User: The target is a Roadblock/LAMTOR2 domain-containing protein from Oceanospirillaceae.

Target sequence: MSDLLGSVDKEGLVLCSCVLKGKQVVTSSFGKKVRNHETIAKQTFSYIFLNVSKHKSKHNEAHLEIGDKRLSGFLLKADTVLVCLSDKETSVTQVRAHIKQIQSKVLQAEVERMLA

Starting minibinder sequence: NVYLYFLDFDPRVRLFLQLLALFYASNDKEEKKRLVKLAKEVMEIVKKNDDDEDEKEMVELAYEDLDKYSSQ

Computed backbone of the complex, before any changes:
């Protein structure tokens, strides 16, 4: 998980990120200057994807604009959310594409681990 | 300003989550008190009008944490 953030954070696209598991921040690159945004991420995105497996109409990403920043949450698996901080002017589509590539690599690595 | 991009949630649930975000973003003690009160009011509207039991549960759990946080 911590190696994931090194791949997620990307200058000009993702300023910092964290992984939420349940209600806990299990890894984070949020610094002191954006601690408030980490708190918002924890306290909002911990609930947004609650019970997604029970919903027929699924959502696996959400975006929360706050002032000049945006938090983008991506559901990695049932209880695990990746939250990215970007400037609000940054393209949501580019952030999504970047994260989808990383999710594919994480899934592939997990499959390879299972087969070993 | 706070804006949440969701298509699948009831609009009142989306409002509740935005009030949550505003609360945690605010450094103004009186604004925080007002936001908790508004969040409670919206939660009660959701509980009364939303047929989705999972959305109601989510709002209730999030409000419990908000209320606990605000009492600190």
């Amino acid at each position: 998980m911590s190696d994931l953030l090194g791949s997620v954070d990307k200058e000009g696209l993702v300023l910092c990120s964290c992984v939420l598991k349940g209600k806990q921040v299990v890894t984070s690159s949020f610094g002191k200057k954006v601690r408030n945004h980490e708190t918002i991420a924890k306290q909002t995105f911990s609930y947004i994807f609650l019970n997604v497996s029970k919903h027929k109409s699924k959502h696996n990403e959400a975006h929360l604009e706050i002032g000049d920043k945006r938090l983008s949450g991506f559901l990695l698996k049932a209880d695990t959310v990746l939250v990215c901080l970007s400037d609000k002017e940054t393209s949501v589509t580019q952030v999504r594409a970047h994260i989808k590539q990383i999710q594919s690599k994480v899934l592939q690595a997990e499959v390879e681990r299972m087969l070993a | 300003n706070v804006y949440l991009y969701f298509l699948d949630f009831d609009p009142r649930v989306r409002l509740f989550l935005q009030l949550l975000a505003l609360f945690y973003a605010s450094n103004d003690k009186e604004e925080k008190k007002r936001l908790v009160k508004l969040a409670k009011e919206v939660m009660e509207i959701v509980k009364k009008n939303d047929d989705d039991e999972d959305e109601k549960e989510m709002v209730e759990l999030a409000y419990e944490d908000l209320d606990k946080y605000s009492s600190q």

Model: Every structure and every effect on binding described here is computed, not measured.

User: The first candidate makes two mutations in the binder's third helix, D54F and A62L. How does it fare?

Model: Binder D54 rests against target N51 and K54, and binder A62 against target Y47. The candidate ranks far worse, so the starting design remains the parent sequence. No reliable bound structure emerges. Either larger side chain might crowd the interface, but their effects cannot be separated.

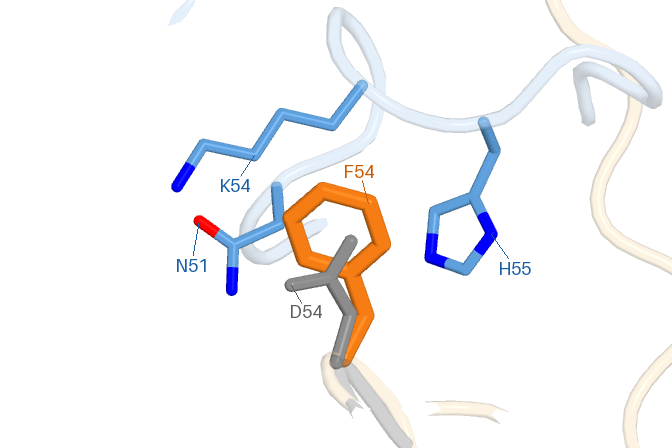
D54F near target N51, K54 and H55, with the variant overlaid on the earlier pose (old side chain gray, new orange, target residues blue). Here and below, any dashes link polar atoms that lie close in one sampled model; the description keeps to bonds found in a majority of the models.

User: What about A25V, in the first helix?

Model: Binder A25 only grazes target I40 and I66. With valine, the design is predicted to bind worse. V25 does settle against I40, and binder D8 and L17 gain contacts with target H59 and I48, respectively, so the contacts do not explain the decline.

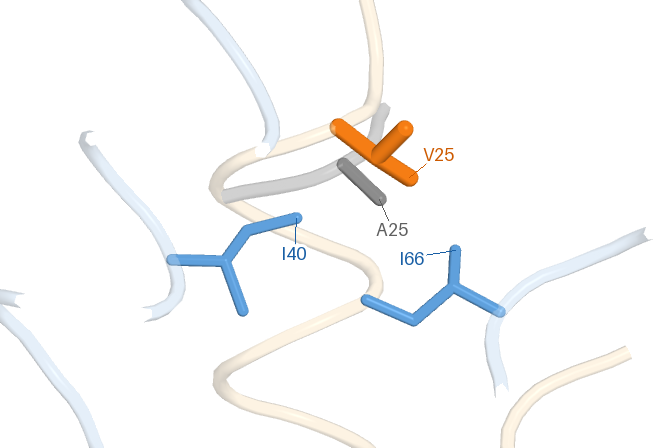
A25V beside target I40 and I66.

User: And L17I, in the same helix?

Model: Binder L17 lightly touches target T44 and I48. This candidate ranks far worse and cannot be placed confidently on the target. Isoleucine is as large as leucine but branches nearer the backbone, which may disturb the helix or its packing.

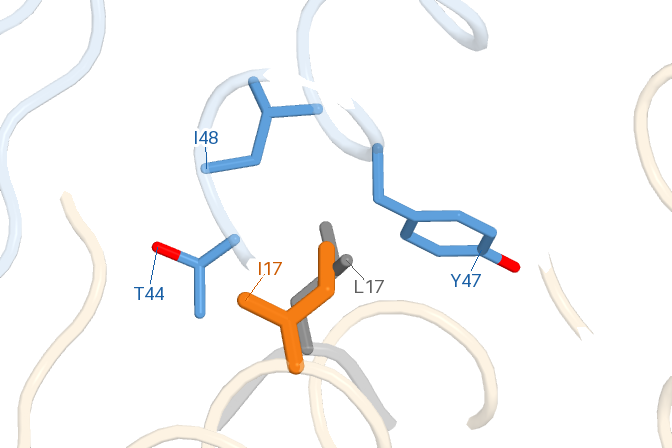
L17I with target T44, Y47 and I48.

User: What does L4G do in the binder's strand?

Model: Binder L4 lies against target L64, itself in a strand. Predicted binding is worse with glycine, which keeps no consistent target contact. The mutation probably costs hydrophobic packing and loosens a strand whose backbone pairs with the target's.

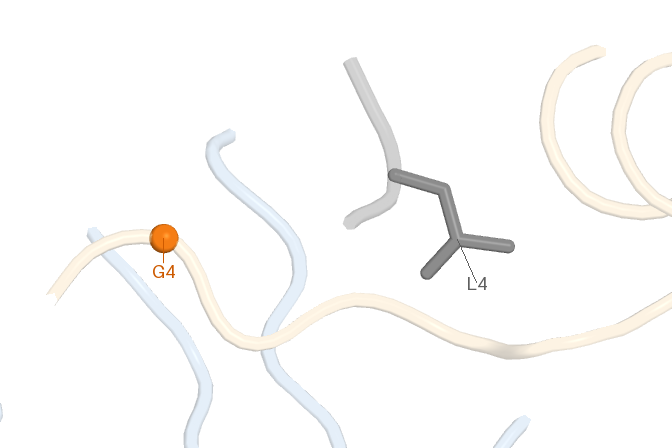
L4G, with the old binder overlaid on the new pose and no target residue close enough to draw.

User: Suppose that position takes arginine, L4R?

Model: The same leucine against target L64 is replaced, and the candidate ranks far worse. There is no trustworthy pose to inspect. A long, charged side chain is probably costly to bury here, and both substitutions suggest a need for a hydrophobic residue.

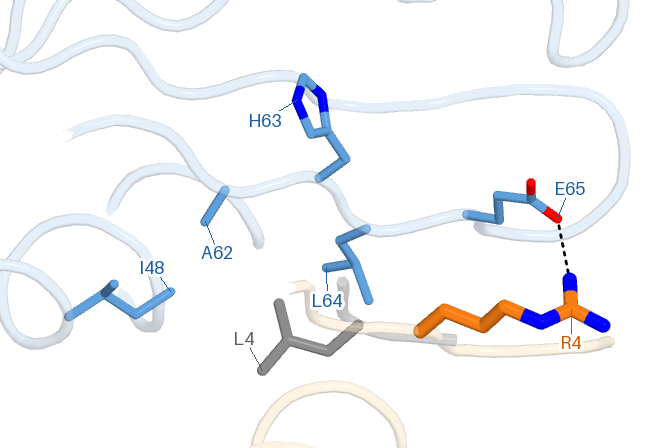
L4R among target I48, A62, H63, L64 and E65.

User: How does L61I, in the third helix, compare?

Model: Binder L61 makes only glancing contact with target Y47 and L50. The candidate ranks better and becomes the parent sequence. I61 sits against Y47, as does binder D65, while binder L17 meets target I48. The different branching may seat the binder more snugly on this hydrophobic stretch of target helix.

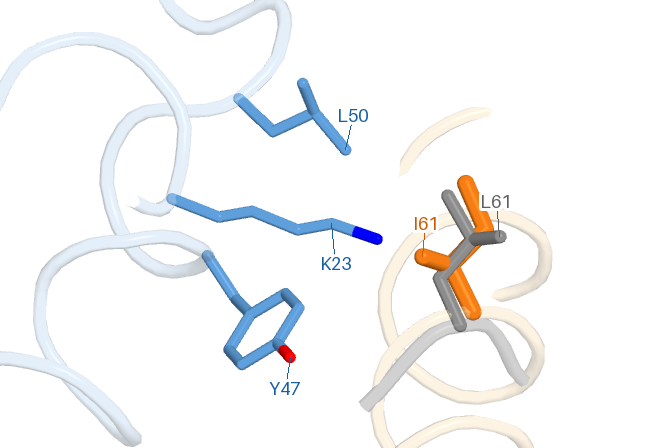
L61I near target K23, Y47 and L50.

User: What happens with A62Y, next door in the binder?

Model: Binder A62 puts its methyl group against target Y47. With tyrosine, the design is predicted to bind far worse, and no dependable complex results. There seems to be room only for a small side chain, which would also fit the earlier candidate containing A62L.

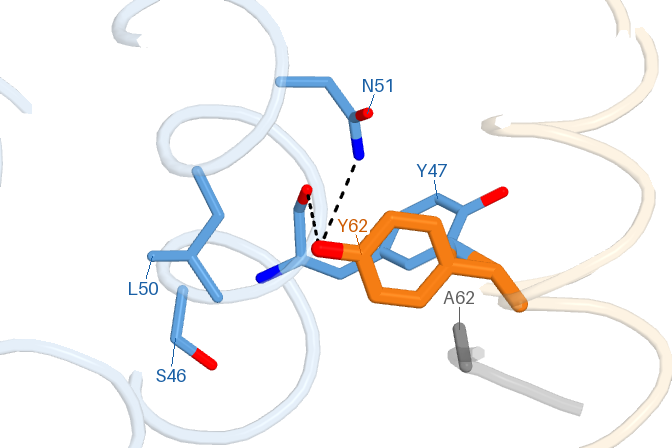
Binder A62Y with target S46, Y47, L50 and N51.

User: And L7V, in the loop after the binder's strand?

Model: Binder L7 contacts target I48 and A62. This candidate ranks far better, so L7V joins L61I in the parent sequence. V7 nestles against target H59 and A62. Farther away, binder D52 gains a salt bridge to target K58, and binder D54 trades its contact with target N51 for hydrogen bonds to S53. Binder L17 and M58 lose contact with target I48. The shorter side chain may let the binder shift enough to form those polar links.

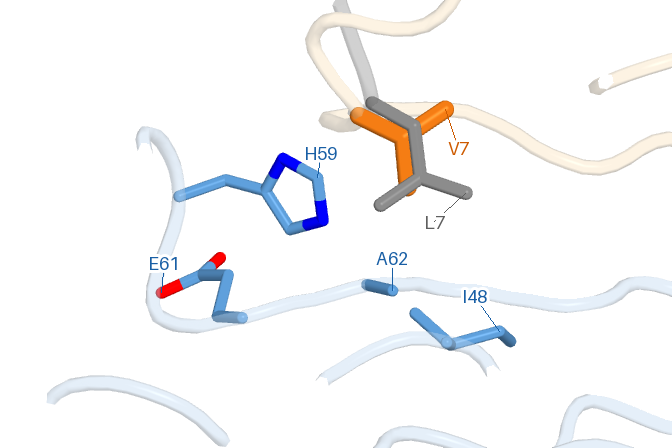
L7V among target I48, H59, E61 and A62.

User: What is the effect of F9S in that loop?

Model: Binder F9 leans on target I48 and H59. Serine ranks far worse, leaving the binder's placement uncertain. A small polar group probably cannot replace the broad nonpolar surface that the ring offers those residues.

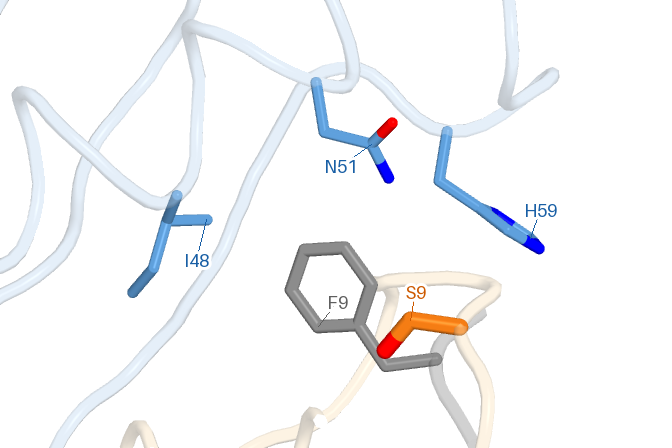
F9S beside target I48, N51 and H59.

User: Back in the strand, how does Y3I do?

Model: Binder Y3 pairs with target E65 through a backbone hydrogen bond. The candidate is predicted to bind worse. That bond survives, and new contacts include binder V2 with target I66, but the links from binder D52 and D54 to target K58 and S53 disappear. A shift in the binder's overall seating may be responsible.

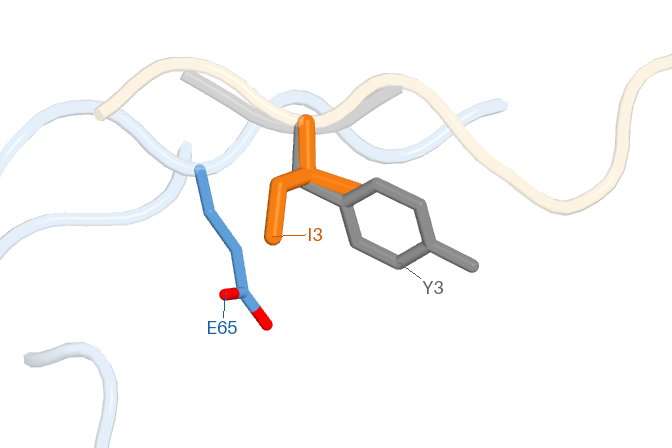
Y3I next to target E65.

User: What if V2S and Y24F come together?

Model: Binder V2, in the strand, touches target L64, while Y24, in the first helix, covers target T39, I40 and Q43. The pair ranks far worse and yields no convincing bound arrangement. Serine gives up hydrophobic surface and phenylalanine lacks tyrosine's hydroxyl, so either or both could matter.

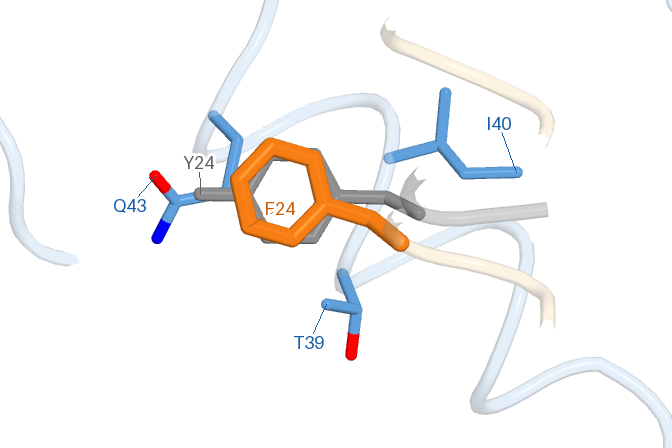
Y24F with target T39, I40 and Q43.

User: How about D54H by itself?

Model: In the parent sequence, binder D54 touches target S53 and hydrogen-bonds to its side chain and backbone. The ranking is about the same, and the mutation is not kept. H54 instead bonds to the backbone of target K54 and lies against K54 and H55. These contacts may offset the losses, which include binder D52's salt bridge.

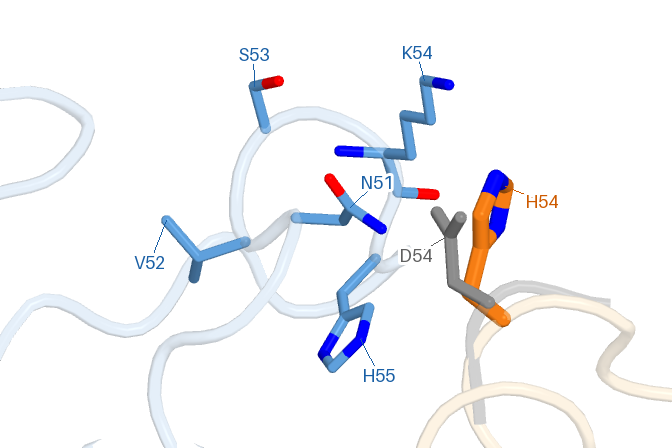
Binder D54H near target N51, V52, S53, K54 and H55.

User: What does Q18E do in the first helix?

Model: Binder Q18 has no lasting contact with the target. Predicted binding is essentially unchanged, and the parent sequence stays. E18 makes no steady contact either, which probably explains why the charge is tolerated. Elsewhere, binder Y24 gains a hydrogen bond to target Q43, while binder Y5 loses one to target E65.

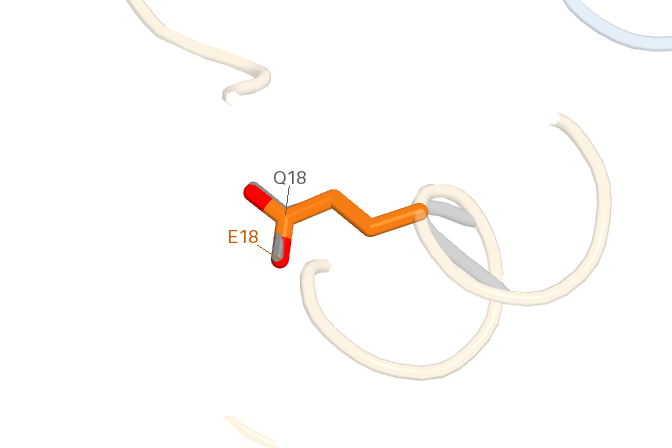
Q18E, with no target residue near enough to draw.

User: And D52E combined with D54T?

Model: Binder D52, in a loop, forms the salt bridge with target K58, and D54 bonds to target S53. Together the mutations rank far worse, with no reliable pose. Glutamate keeps the charge but extends its reach, and threonine brings branching into the helix. Either might upset the local geometry, but neither is tested alone.

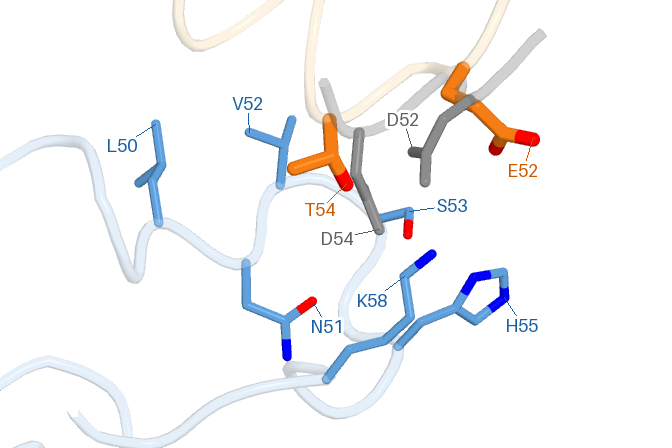
D52E and D54T overlaid on the earlier pose, with target L50, N51, V52, S53, H55 and K58.

User: How does A21K, in the first helix, turn out?

Model: Binder A21 sits against target L64. The lysine version is predicted to bind far worse, and its position on the target is unresolved. As with L4R, the likely problem is bulk and charge beside that hydrophobic residue.

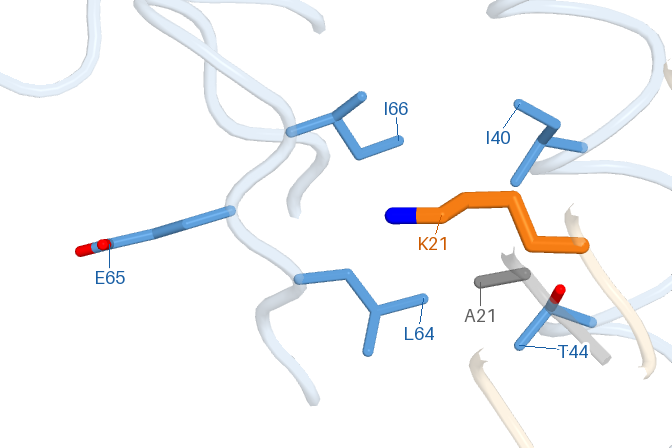
A21K among target I40, T44, L64, E65 and I66.

User: What about V7A?

Model: Binder V7 touches target H59 and A62. Alanine ranks worse. It keeps the H59 contact but no longer reaches target A62, although binder I61 gains packing against target Y47. Valine outranks both leucine and alanine, suggesting that this site suits an intermediate size.

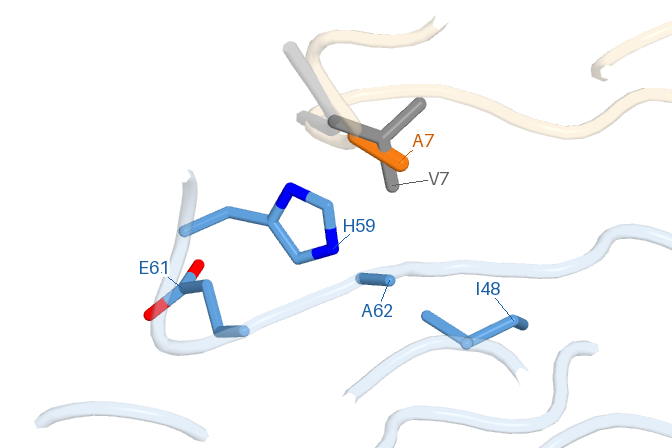
V7A with target I48, H59, E61 and A62.

User: And Y69R, in the third helix?

Model: Binder Y69 just brushes target T39 and Q43. The candidate is predicted to bind worse. R69 only skims Q43, and despite some packing gains elsewhere, binder D52's salt bridge and hydrogen bonds from binder D8 and D54 are lost. Tyrosine may help position the binder indirectly, since its own contacts explain little.

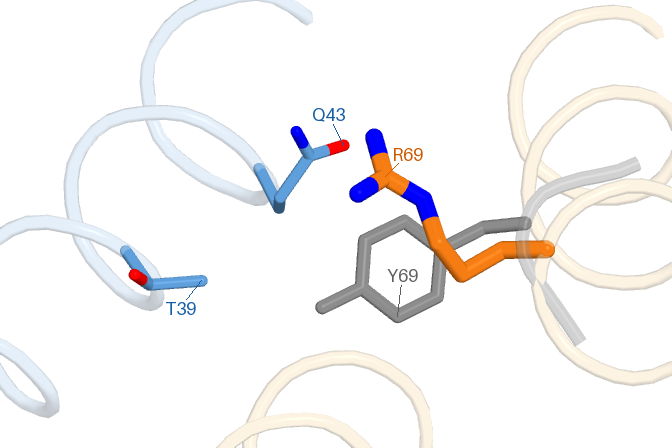
Y69R near target T39 and Q43.

User: What happens when Y3R is paired with Y24W?

Model: Binder Y3 makes its backbone bond to target E65, and Y24 lies over target T39, I40 and Q43. This candidate ranks better, and both mutations enter the parent sequence. R3 keeps the backbone bond and adds packing and a salt bridge with E65, while W24 covers the same residues as the tyrosine. Binder Y5, L17 and L20 gain contacts with target V92, I48 and T44, respectively. Charge pairing and a broader ring could each help, but neither can be credited alone.

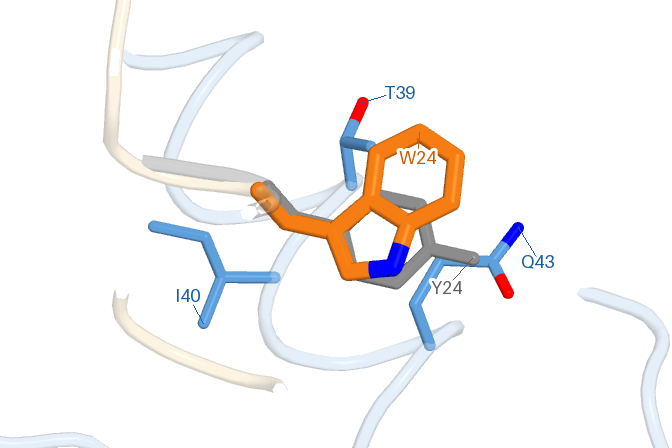
Y24W beside target T39, I40 and Q43.

User: How do the loop mutations F6M and F9W fare together?

Model: Binder F6 contacts target E61, H63 and R96, and F9 contacts target I48 and H59. The pair ranks worse and is not carried forward. M6 retains only H63, whereas W9 keeps the old ring's partners. Hydrogen bonds from binder D8 to target H59 and from binder D54 to target S53 also vanish. Lost aromatic coverage at position 6 or extra bulk at position 9 might be the cause.

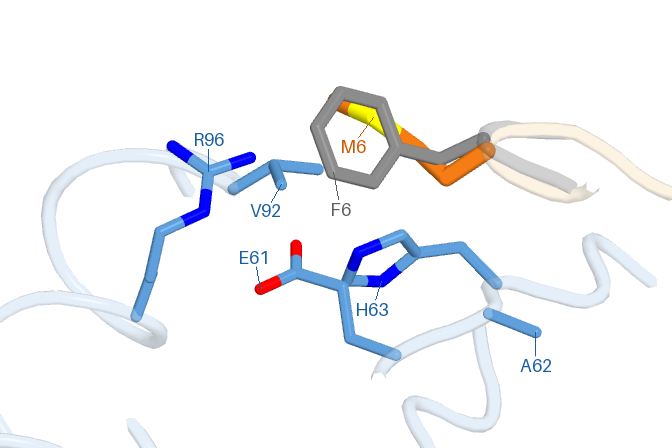
F6M among target E61, A62, H63, V92 and R96.

User: Which design is best overall?

Model: The one carrying Y3R, L7V, Y24W and L61I. It ranks far better than the start, and its interface is predicted with confidence.

Its sequence is: NVRLYFVDFDPRVRLFLQLLALFWASNDKEEKKRLVKLAKEVMEIVKKNDDDEDEKEMVEIAYEDLDKYSSQ

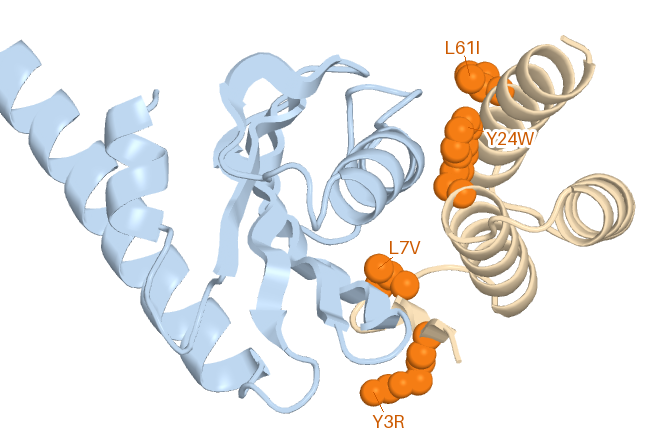
The whole final complex, with the target pale blue, the binder pale orange and the side chains that differ from the start as orange spheres.

User: What does this target want from a binder?

Model: The predictions favor a binder strand whose backbone pairs with target H63, E65 and G67, with hydrophobic L4 facing target I48 and L64. In the following loop, they favor a medium-sized V7 against target H59 and A62 and an aromatic F9 against I48 and H59. Binder F6 also covers a broad patch, though it is never changed alone.

On the binder's helices, the preference is for small residues at A21 and A62, facing target L64 and Y47 respectively, with leucine at 17, isoleucine at 61 and tyrosine at 69. A positive R3 beside target E65 and a large aromatic W24 over target T39, I40 and Q43 are favored as a pair. Binder D52 and D54 supply polar links to target K58 and S53, although histidine at 54 ranks about as well.

The predictions argue against long, charged side chains beside target L64, bulk at binder position 62, and stripping hydrophobic surface from binder positions 4, 7 or 9. Even conservative swaps depend on the site: valine at 25 ranks worse despite added contacts, and changing leucine to isoleucine ranks better at 61 but far worse at 17.